# Reading mutations in a minibinder against an ArsR-family regulator

The starting design is a helical, 94-residue minibinder that rests against an ArsR-family transcriptional regulator, mainly through its own helices 3 and 4.

Target: MLETFQKELELYESNAELLKVLAHPVRLCIVKGLIERGPSNVSTMYTGLNMPQSTISQHLAKLKSAKIVSSERKGLEIYYKVENETIIQLVRVLLG

Starting design: SNLTPDEVLDRALDRLEDAVGTEAERRFARRLAAASRRNRRFARDLRDHLRVFGPDRPEGLKDAIFNAIADNGVREGEEAVVDAFHELIMEALQ

A model of the two together, with the target as the first chain:
């Protein structure tokens, strides 16, 4: 029991961090929207959330740093997406 | 740094044309400076991003700058110019 826990500690730590970052209503909404619509830019998110762009950018930076979302540049535009299957399954269980 | 977000942006935009090499890049730098002066929403978006980001999140700020530029209708141009703009902003924040 204890020996197994110590060998898996990194797994618990990484998943706990993932959950900590998702524990925010705006970030959950962003992630659900990206799963439903596919890759999207900030303009699409801004319209749906009625929040300042700088606030949305801050949430995206946190989601990207936690590897919940990834991004791709197309010219001057940045598209964000969710490819993490664990996140997709978790959000579908929680939010349907 | 004692510079306000507006002073940081003004300093970076003033230096941007000279920080890039190609004529296409210089033309885009001039377009960005003009857009910032004439479009109050664009200037506000850039300023707001500087308030919420700092040198501790350089990748987050760069993405925010790209997003602000594209969201305000500037969707064509040289990525290297936006990279240079970000670098000049970080320098002015020091």
């Amino acid at each position: 029991m204890l020996e197994t826990f110590q060998k898996e500690l990194e797994l618990y730590e990484s998943n706990a961090e993932l959950l900590k970052v998702l524990a925010h209503p705006v970030r959950l909404c962003i992630v659900k929207g990206l799963i439903e619509r596919g890759p999207s830019n900030v303009s699409t998110m801004y319209t749906g959330l009625n929040m300042p762009q700088s606030t949305i950018s801050q949430h995206l930076a946190k989601l990207k740093s936690a590897k919940i979302v990834s991004s791709e540049r197309k010219g001057l535009e940045i598209y964000y997406k969710v490819e993490n299957e664990t996140i997709i399954q978790l959000v579908r269980v929680l939010l349907g | 740094s004692n510079l306000t977000p507006d002073e940081v942006l003004d300093r970076a935009l003033d230096r941007l044309e000279d920080a890039v090499g190609t004529e296409a890049e210089r033309r885009f730098a001039r377009r960005l400076a003009a857009a910032s002066r004439r479009n109050r929403r664009f200037a506000r978006d850039l300023r707001d991003h500087l308030r919420v980001f700092g040198p501790d999140r350089p990748e987050g700020l760069k993405d925010a700058i790209f997003n602000a530029i594209a969201d305000n209708g500037v969707r064509e141009g040289e990525e290297a110019v936006v990279d240079a703009f970000h670098e000049l902003i970080m320098e002015a924040l020091q």

Binder helix 3 meets a target helix at Gln53, Ser54, Ser57 and Ala61, while helix 4 reaches from target Val42 and Ser43 to the strands and loop bearing Arg73, Leu76 and Ile78. Every structure and binding effect here is computed, not measured. Mutated residues always belong to the binder, and each trial is compared with the reference, the best design so far.

## Trial 1: valine 52 to serine, alanine 64 to leucine

Q: Val52 in helix 3 grazes target Ser54 and Gln58, and Ala64 in helix 4 grazes target Gln53 and Ser57. Do these mutations favour binding or disfavour it?

A: They strongly disfavour predicted binding, and no reliable pose emerges. Leucine may crowd the target helix, or serine may weaken the packing.

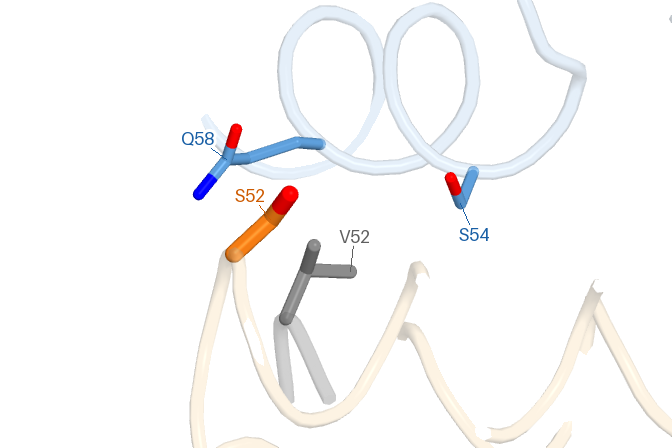
Valine 52 to serine, overlaid on the reference pose near target Ser54 and Gln58, with the old side chain gray, the new orange and target residues blue. Only one of the repeated predictions is pictured each time, with dashes for its possible hydrogen bonds; only those that persist from model to model count as bonds in the text.

## Trial 2: glutamate 79 to methionine

Q: Glu79 in helix 5 rests against target Gly75. Would methionine be a gain or a loss for binding?

A: A large predicted loss. The binder's placement becomes uncertain, which that one contact does not explain.

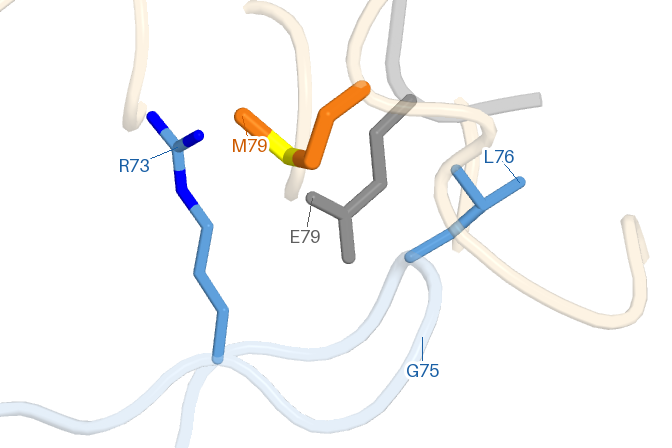
Glutamate 79 to methionine, overlaid on the reference pose near target Arg73, Gly75 and Leu76.

## Trial 3: glycine 60 to aspartate

Q: Gly60 in helix 4 has no lasting target contact. How does aspartate affect recognition?

A: Predicted recognition improves, making this the reference. Asp60 meets target Ala61, although binder Asp83 loses its salt bridge to target Arg73. Replacing flexible glycine may also steady the helix.

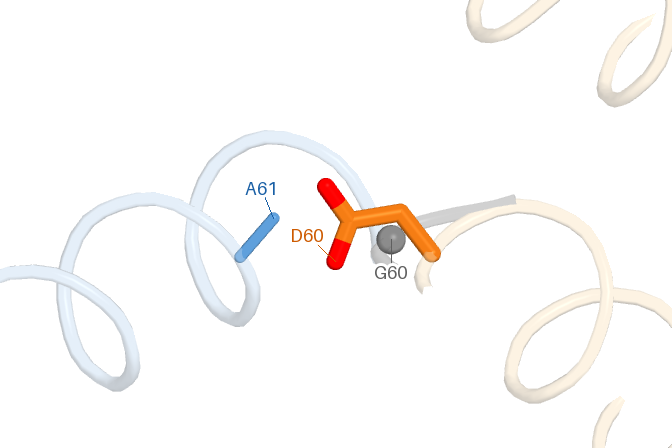
Glycine 60 to aspartate, beside target Ala61.

## Trial 4: phenylalanine 66 to tyrosine, alanine 68 to valine

Q: In helix 4, Phe66 lies against target Arg73, Leu76 and Ile78, and the Ala68 backbone hydrogen-bonds to target Gln53. Does this pair favour binding or disfavour it?

A: It favours predicted binding, and both mutations are carried forward. Both positions keep their contacts. Binder His49 gains a hydrogen bond to target Ser57, while binder Asn67 and Arg75 settle against target Ile78 and Glu77, respectively. The fit may be snugger, but neither mutation can be credited alone.

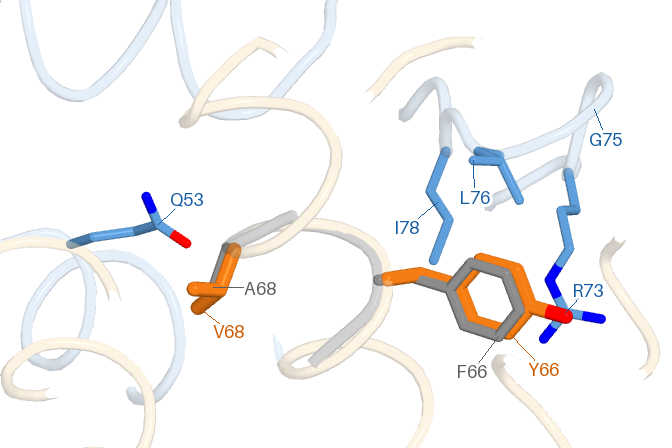
Phenylalanine 66 to tyrosine and alanine 68 to valine, with target Gln53, Arg73, Leu76 and Ile78.

## Trial 5: valine 20 to alanine

Q: Val20 sits in a loop with no regular target contact. Would alanine be a gain or a loss?

A: Neither one, as computed, so the reference stays. Alanine finds no partner either, probably being too far from the interface.

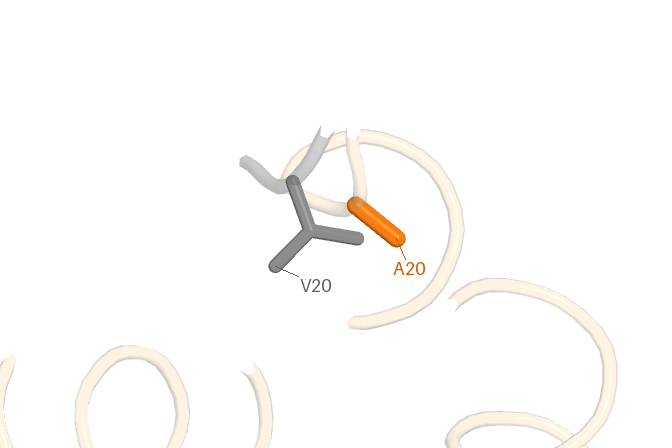
Valine 20 to alanine, with no target residue close enough to draw.

## Trial 6: arginine 41 to aspartate

Q: Arg41 in helix 3 hydrogen-bonds to target Tyr46. What does aspartate do to recognition?

A: Modelled recognition looks essentially the same, and the reference keeps arginine. Asp41 makes no steady contact, suggesting the hydrogen bond contributes little.

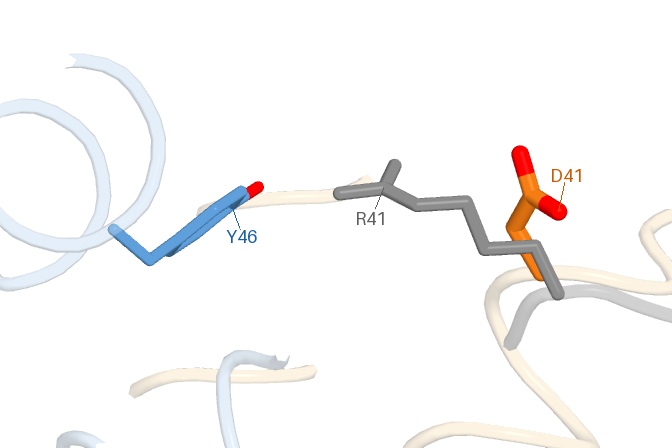
Arginine 41 to aspartate, near target Tyr46.

## Trial 7: glutamate 76 to tryptophan, valine 82 to glutamate

Q: Binder Glu76 in a loop and Val82 in helix 5 both brush target Leu76. Do these mutations favour binding or disfavour it?

A: They heavily disfavour predicted binding, leaving no dependable pose. Charge beside a nonpolar leucine could be costly, as could tryptophan's bulk.

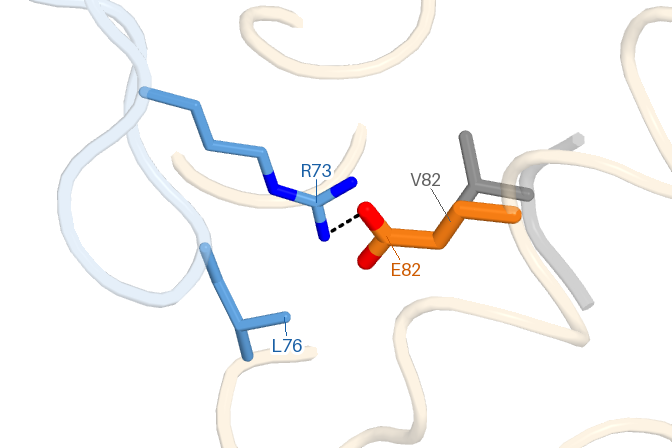
Valine 82 to glutamate, near target Arg73 and Leu76.

## Trial 8: phenylalanine 28 to tryptophan, valine 68 to aspartate

Q: Phe28 in helix 2 leans on target Leu76, and Val68 in helix 4 makes a backbone hydrogen bond to target Gln53. Would this pair be a gain or a loss?

A: A large computed loss, with no convincing placement. Tryptophan may not fit, or aspartate may bury a charge and unsettle helix 4.

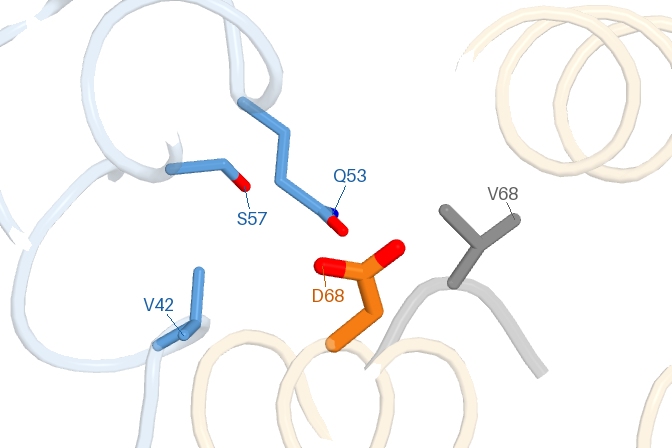
Valine 68 to aspartate, overlaid on the reference pose near target Val42, Gln53 and Ser57.

## Trial 9: phenylalanine 53 to threonine, arginine 75 to tryptophan

Q: Phe53 in helix 3 covers target Ser57 and Ala61, while loop residue Arg75 lies against target Glu77 in a salt bridge. How does recognition respond?

A: Predicted recognition suffers greatly, and the complex cannot be modelled reliably. An aromatic surface and a complementary charge disappear together, so either could be responsible.

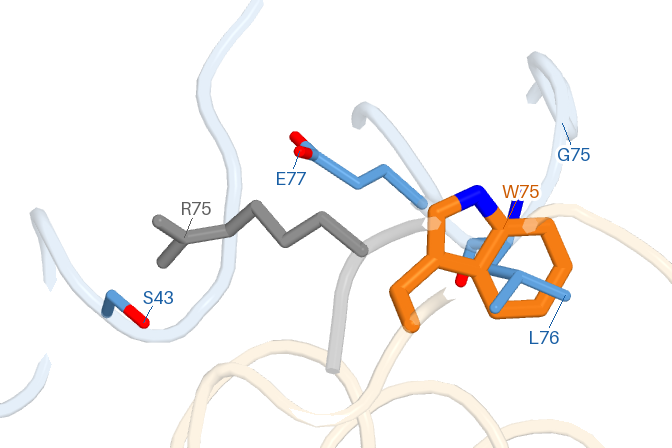
Arginine 75 to tryptophan, overlaid on the reference pose near target Ser43, Gly75, Leu76 and Glu77.

## Trial 10: glycine 77 to phenylalanine

Q: Gly77, in a binder loop, just reaches target Leu76. Does phenylalanine favour binding or disfavour it?

A: It disfavours predicted binding. Phe77 presses against target Leu76, but binder Phe28 loses that contact and binder Val68 loses its backbone bond to target Gln53. The new ring seems to displace existing packing.

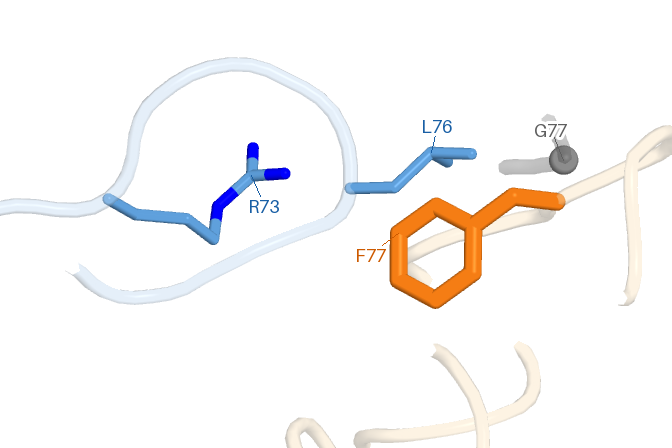
Glycine 77 to phenylalanine, with target Arg73 and Leu76.

## Trial 11: arginine 41 to methionine, tyrosine 66 to leucine

Q: Arg41 hydrogen-bonds to target Tyr46, and Tyr66 spans target Arg73, Leu76 and Ile78. Would these replacements be a gain or a loss?

A: A large predicted loss. Met41 loses touch with the target, while Leu66 keeps its partners. Binder Asn67 leaves target Ile78, though binder Asp83 regains its salt bridge. Since position 41 tolerates aspartate, the missing ring is the likelier cause, but it is not tested alone here.

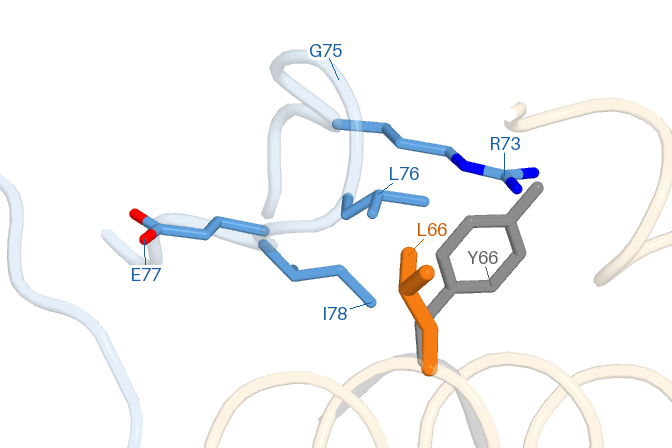
Tyrosine 66 to leucine, with target Arg73, Leu76 and Ile78.

## Trial 12: histidine 49 to threonine, arginine 57 to phenylalanine

Q: His49 in helix 3 sits against target Gln53 and Ser54 and hydrogen-bonds to target Ser57. Loop residue Arg57 skims target Ala61. What happens to recognition?

A: Modelled recognition suffers. Thr49 only grazes target Ser54, Phe57 has no steady partner, and hydrogen bonds around target Gln53 rearrange. Threonine may be too short to replace histidine, although Phe57 could also contribute.

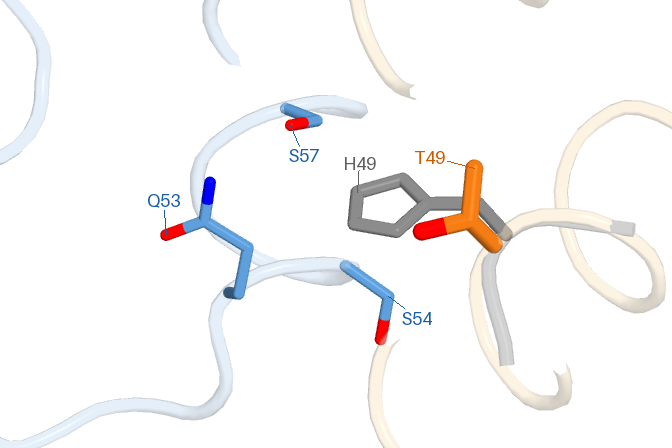
Histidine 49 to threonine, with target Gln53, Ser54 and Ser57.

## Trial 13: asparagine 67 to arginine, alanine 70 to asparagine

Q: In helix 4, Asn67 contacts target Val42 and Ile78 and hydrogen-bonds to target Tyr80, while Ala70 brushes target Leu76 and Glu77. Does this pair favour binding or disfavour it?

A: It disfavours predicted binding, even though Arg67 hydrogen-bonds to target Tyr46, Ser57 and Tyr80. Asn70 keeps the same light contacts. Binder Val68 and Asp71 lose their bonds to target Gln53, so accommodating the larger side chains may shift the helix.

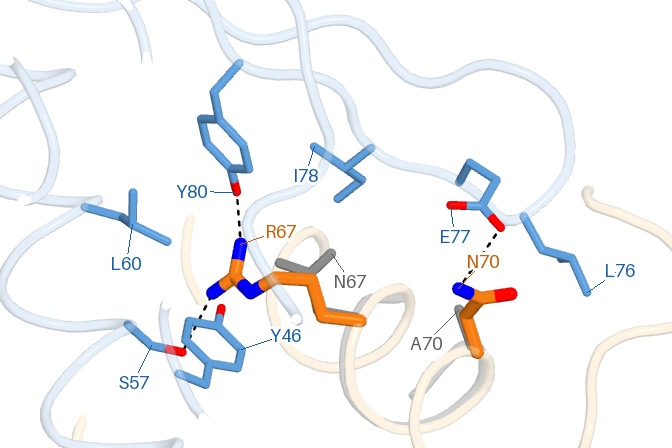
Asparagine 67 to arginine and alanine 70 to asparagine, with target Tyr46, Ser57, Leu76, Ile78 and Tyr80.

## Trial 14: aspartate 71 to valine, valine 74 to isoleucine

Q: Asp71 in helix 4 hydrogen-bonds to target Ser43, Tyr46 and Gln53, and loop residue Val74 grazes target Leu76. Would this pair be a gain or a loss?

A: A predicted gain, and both mutations join the reference. Val71 nestles among target Val42, Ser43, Tyr46 and Gln53, while Ile74 still only grazes target Leu76. The backbone bond to target Gln53 passes from binder Val68 to Asn67. Nonpolar packing may suit this patch better than a partly buried charge, though the mutations' effects are not separated.

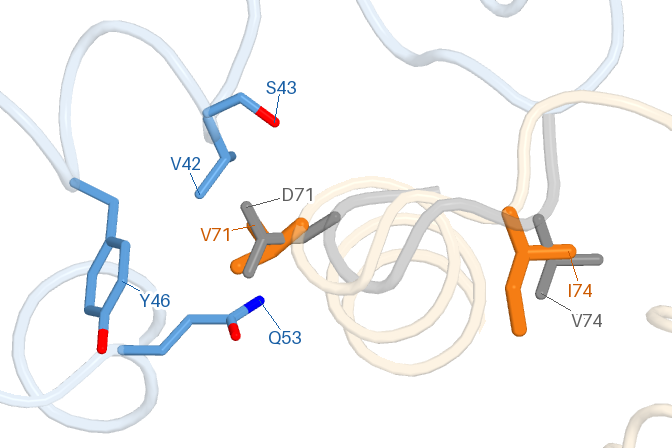
Aspartate 71 to valine and valine 74 to isoleucine, with target Val42, Ser43, Tyr46 and Gln53.

## Trial 15: tyrosine 66 to lysine

Q: Tyr66 in helix 4 lies across target Arg73, Leu76 and Ile78. How does lysine affect recognition?

A: Predicted recognition suffers. Lys66 keeps only the packing with target Ile78 and brings positive charge near target Arg73, while binder Glu79 leaves target Gly75. Repulsion and the lost ring probably both matter.

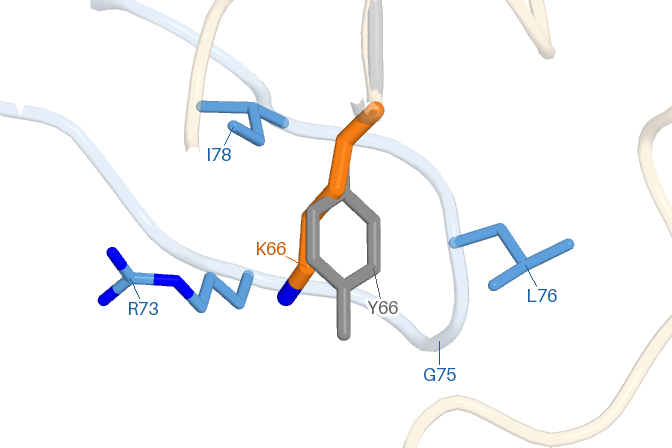
Tyrosine 66 to lysine, with target Arg73, Gly75, Leu76 and Ile78.

## Trial 16: glutamate 79 to alanine

Q: Glu79 in helix 5 touches target Gly75. Does alanine favour binding or disfavour it?

A: Neither, the prediction suggests, so the reference stands. Ala79 lightly contacts target Arg73 and Leu76. Glutamate appears dispensable here, so trial 2 may reflect methionine itself or the earlier reference.

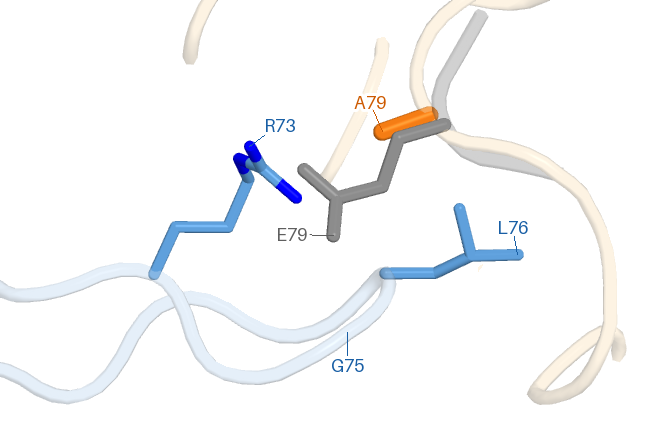
Glutamate 79 to alanine, with target Arg73, Gly75 and Leu76.

## The best design and what the target wants

The design from trial 14 ranks highest, with predicted binding far better than the start. It carries glycine 60 to aspartate, phenylalanine 66 to tyrosine, alanine 68 to valine, aspartate 71 to valine and valine 74 to isoleucine.

Final design: SNLTPDEVLDRALDRLEDAVGTEAERRFARRLAAASRRNRRFARDLRDHLRVFGPDRPEDLKDAIYNVIAVNGIREGEEAVVDAFHELIMEALQ

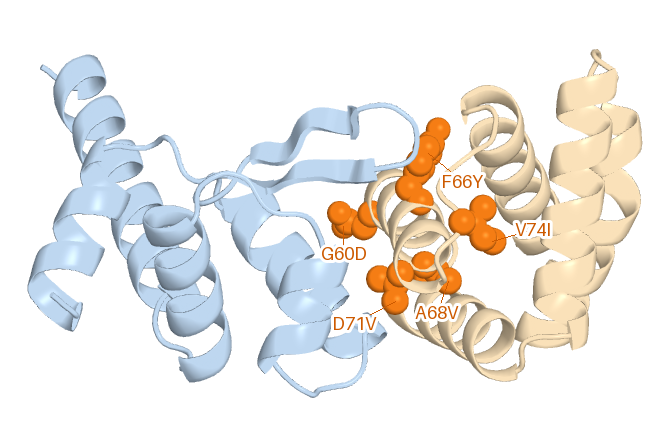
The final complex, with the target pale blue, the binder pale orange and side chains that differ from the start as orange spheres.

Along binder helix 4, the predictions favour aspartate over glycine at 60, an aromatic ring at 66 across target Arg73, Leu76 and Ile78, a compact polar residue at 67 bonding to target Tyr80, and a small nonpolar residue at 71 beside target Val42 and Tyr46. Binder Asp63, never varied, forms a salt bridge with target Lys64.

They also favour keeping binder His49 and Phe53 against the target helix, and binder Phe28 on target Leu76. Many of these preferences rest on paired mutations and remain tentative.

The predictions argue against lysine at binder position 66, a bulky ring at 77, methionine at 79 and possibly acidic residues at 68 or 82. Extra contacts seem to help little when they displace packing or hydrogen bonds already in place.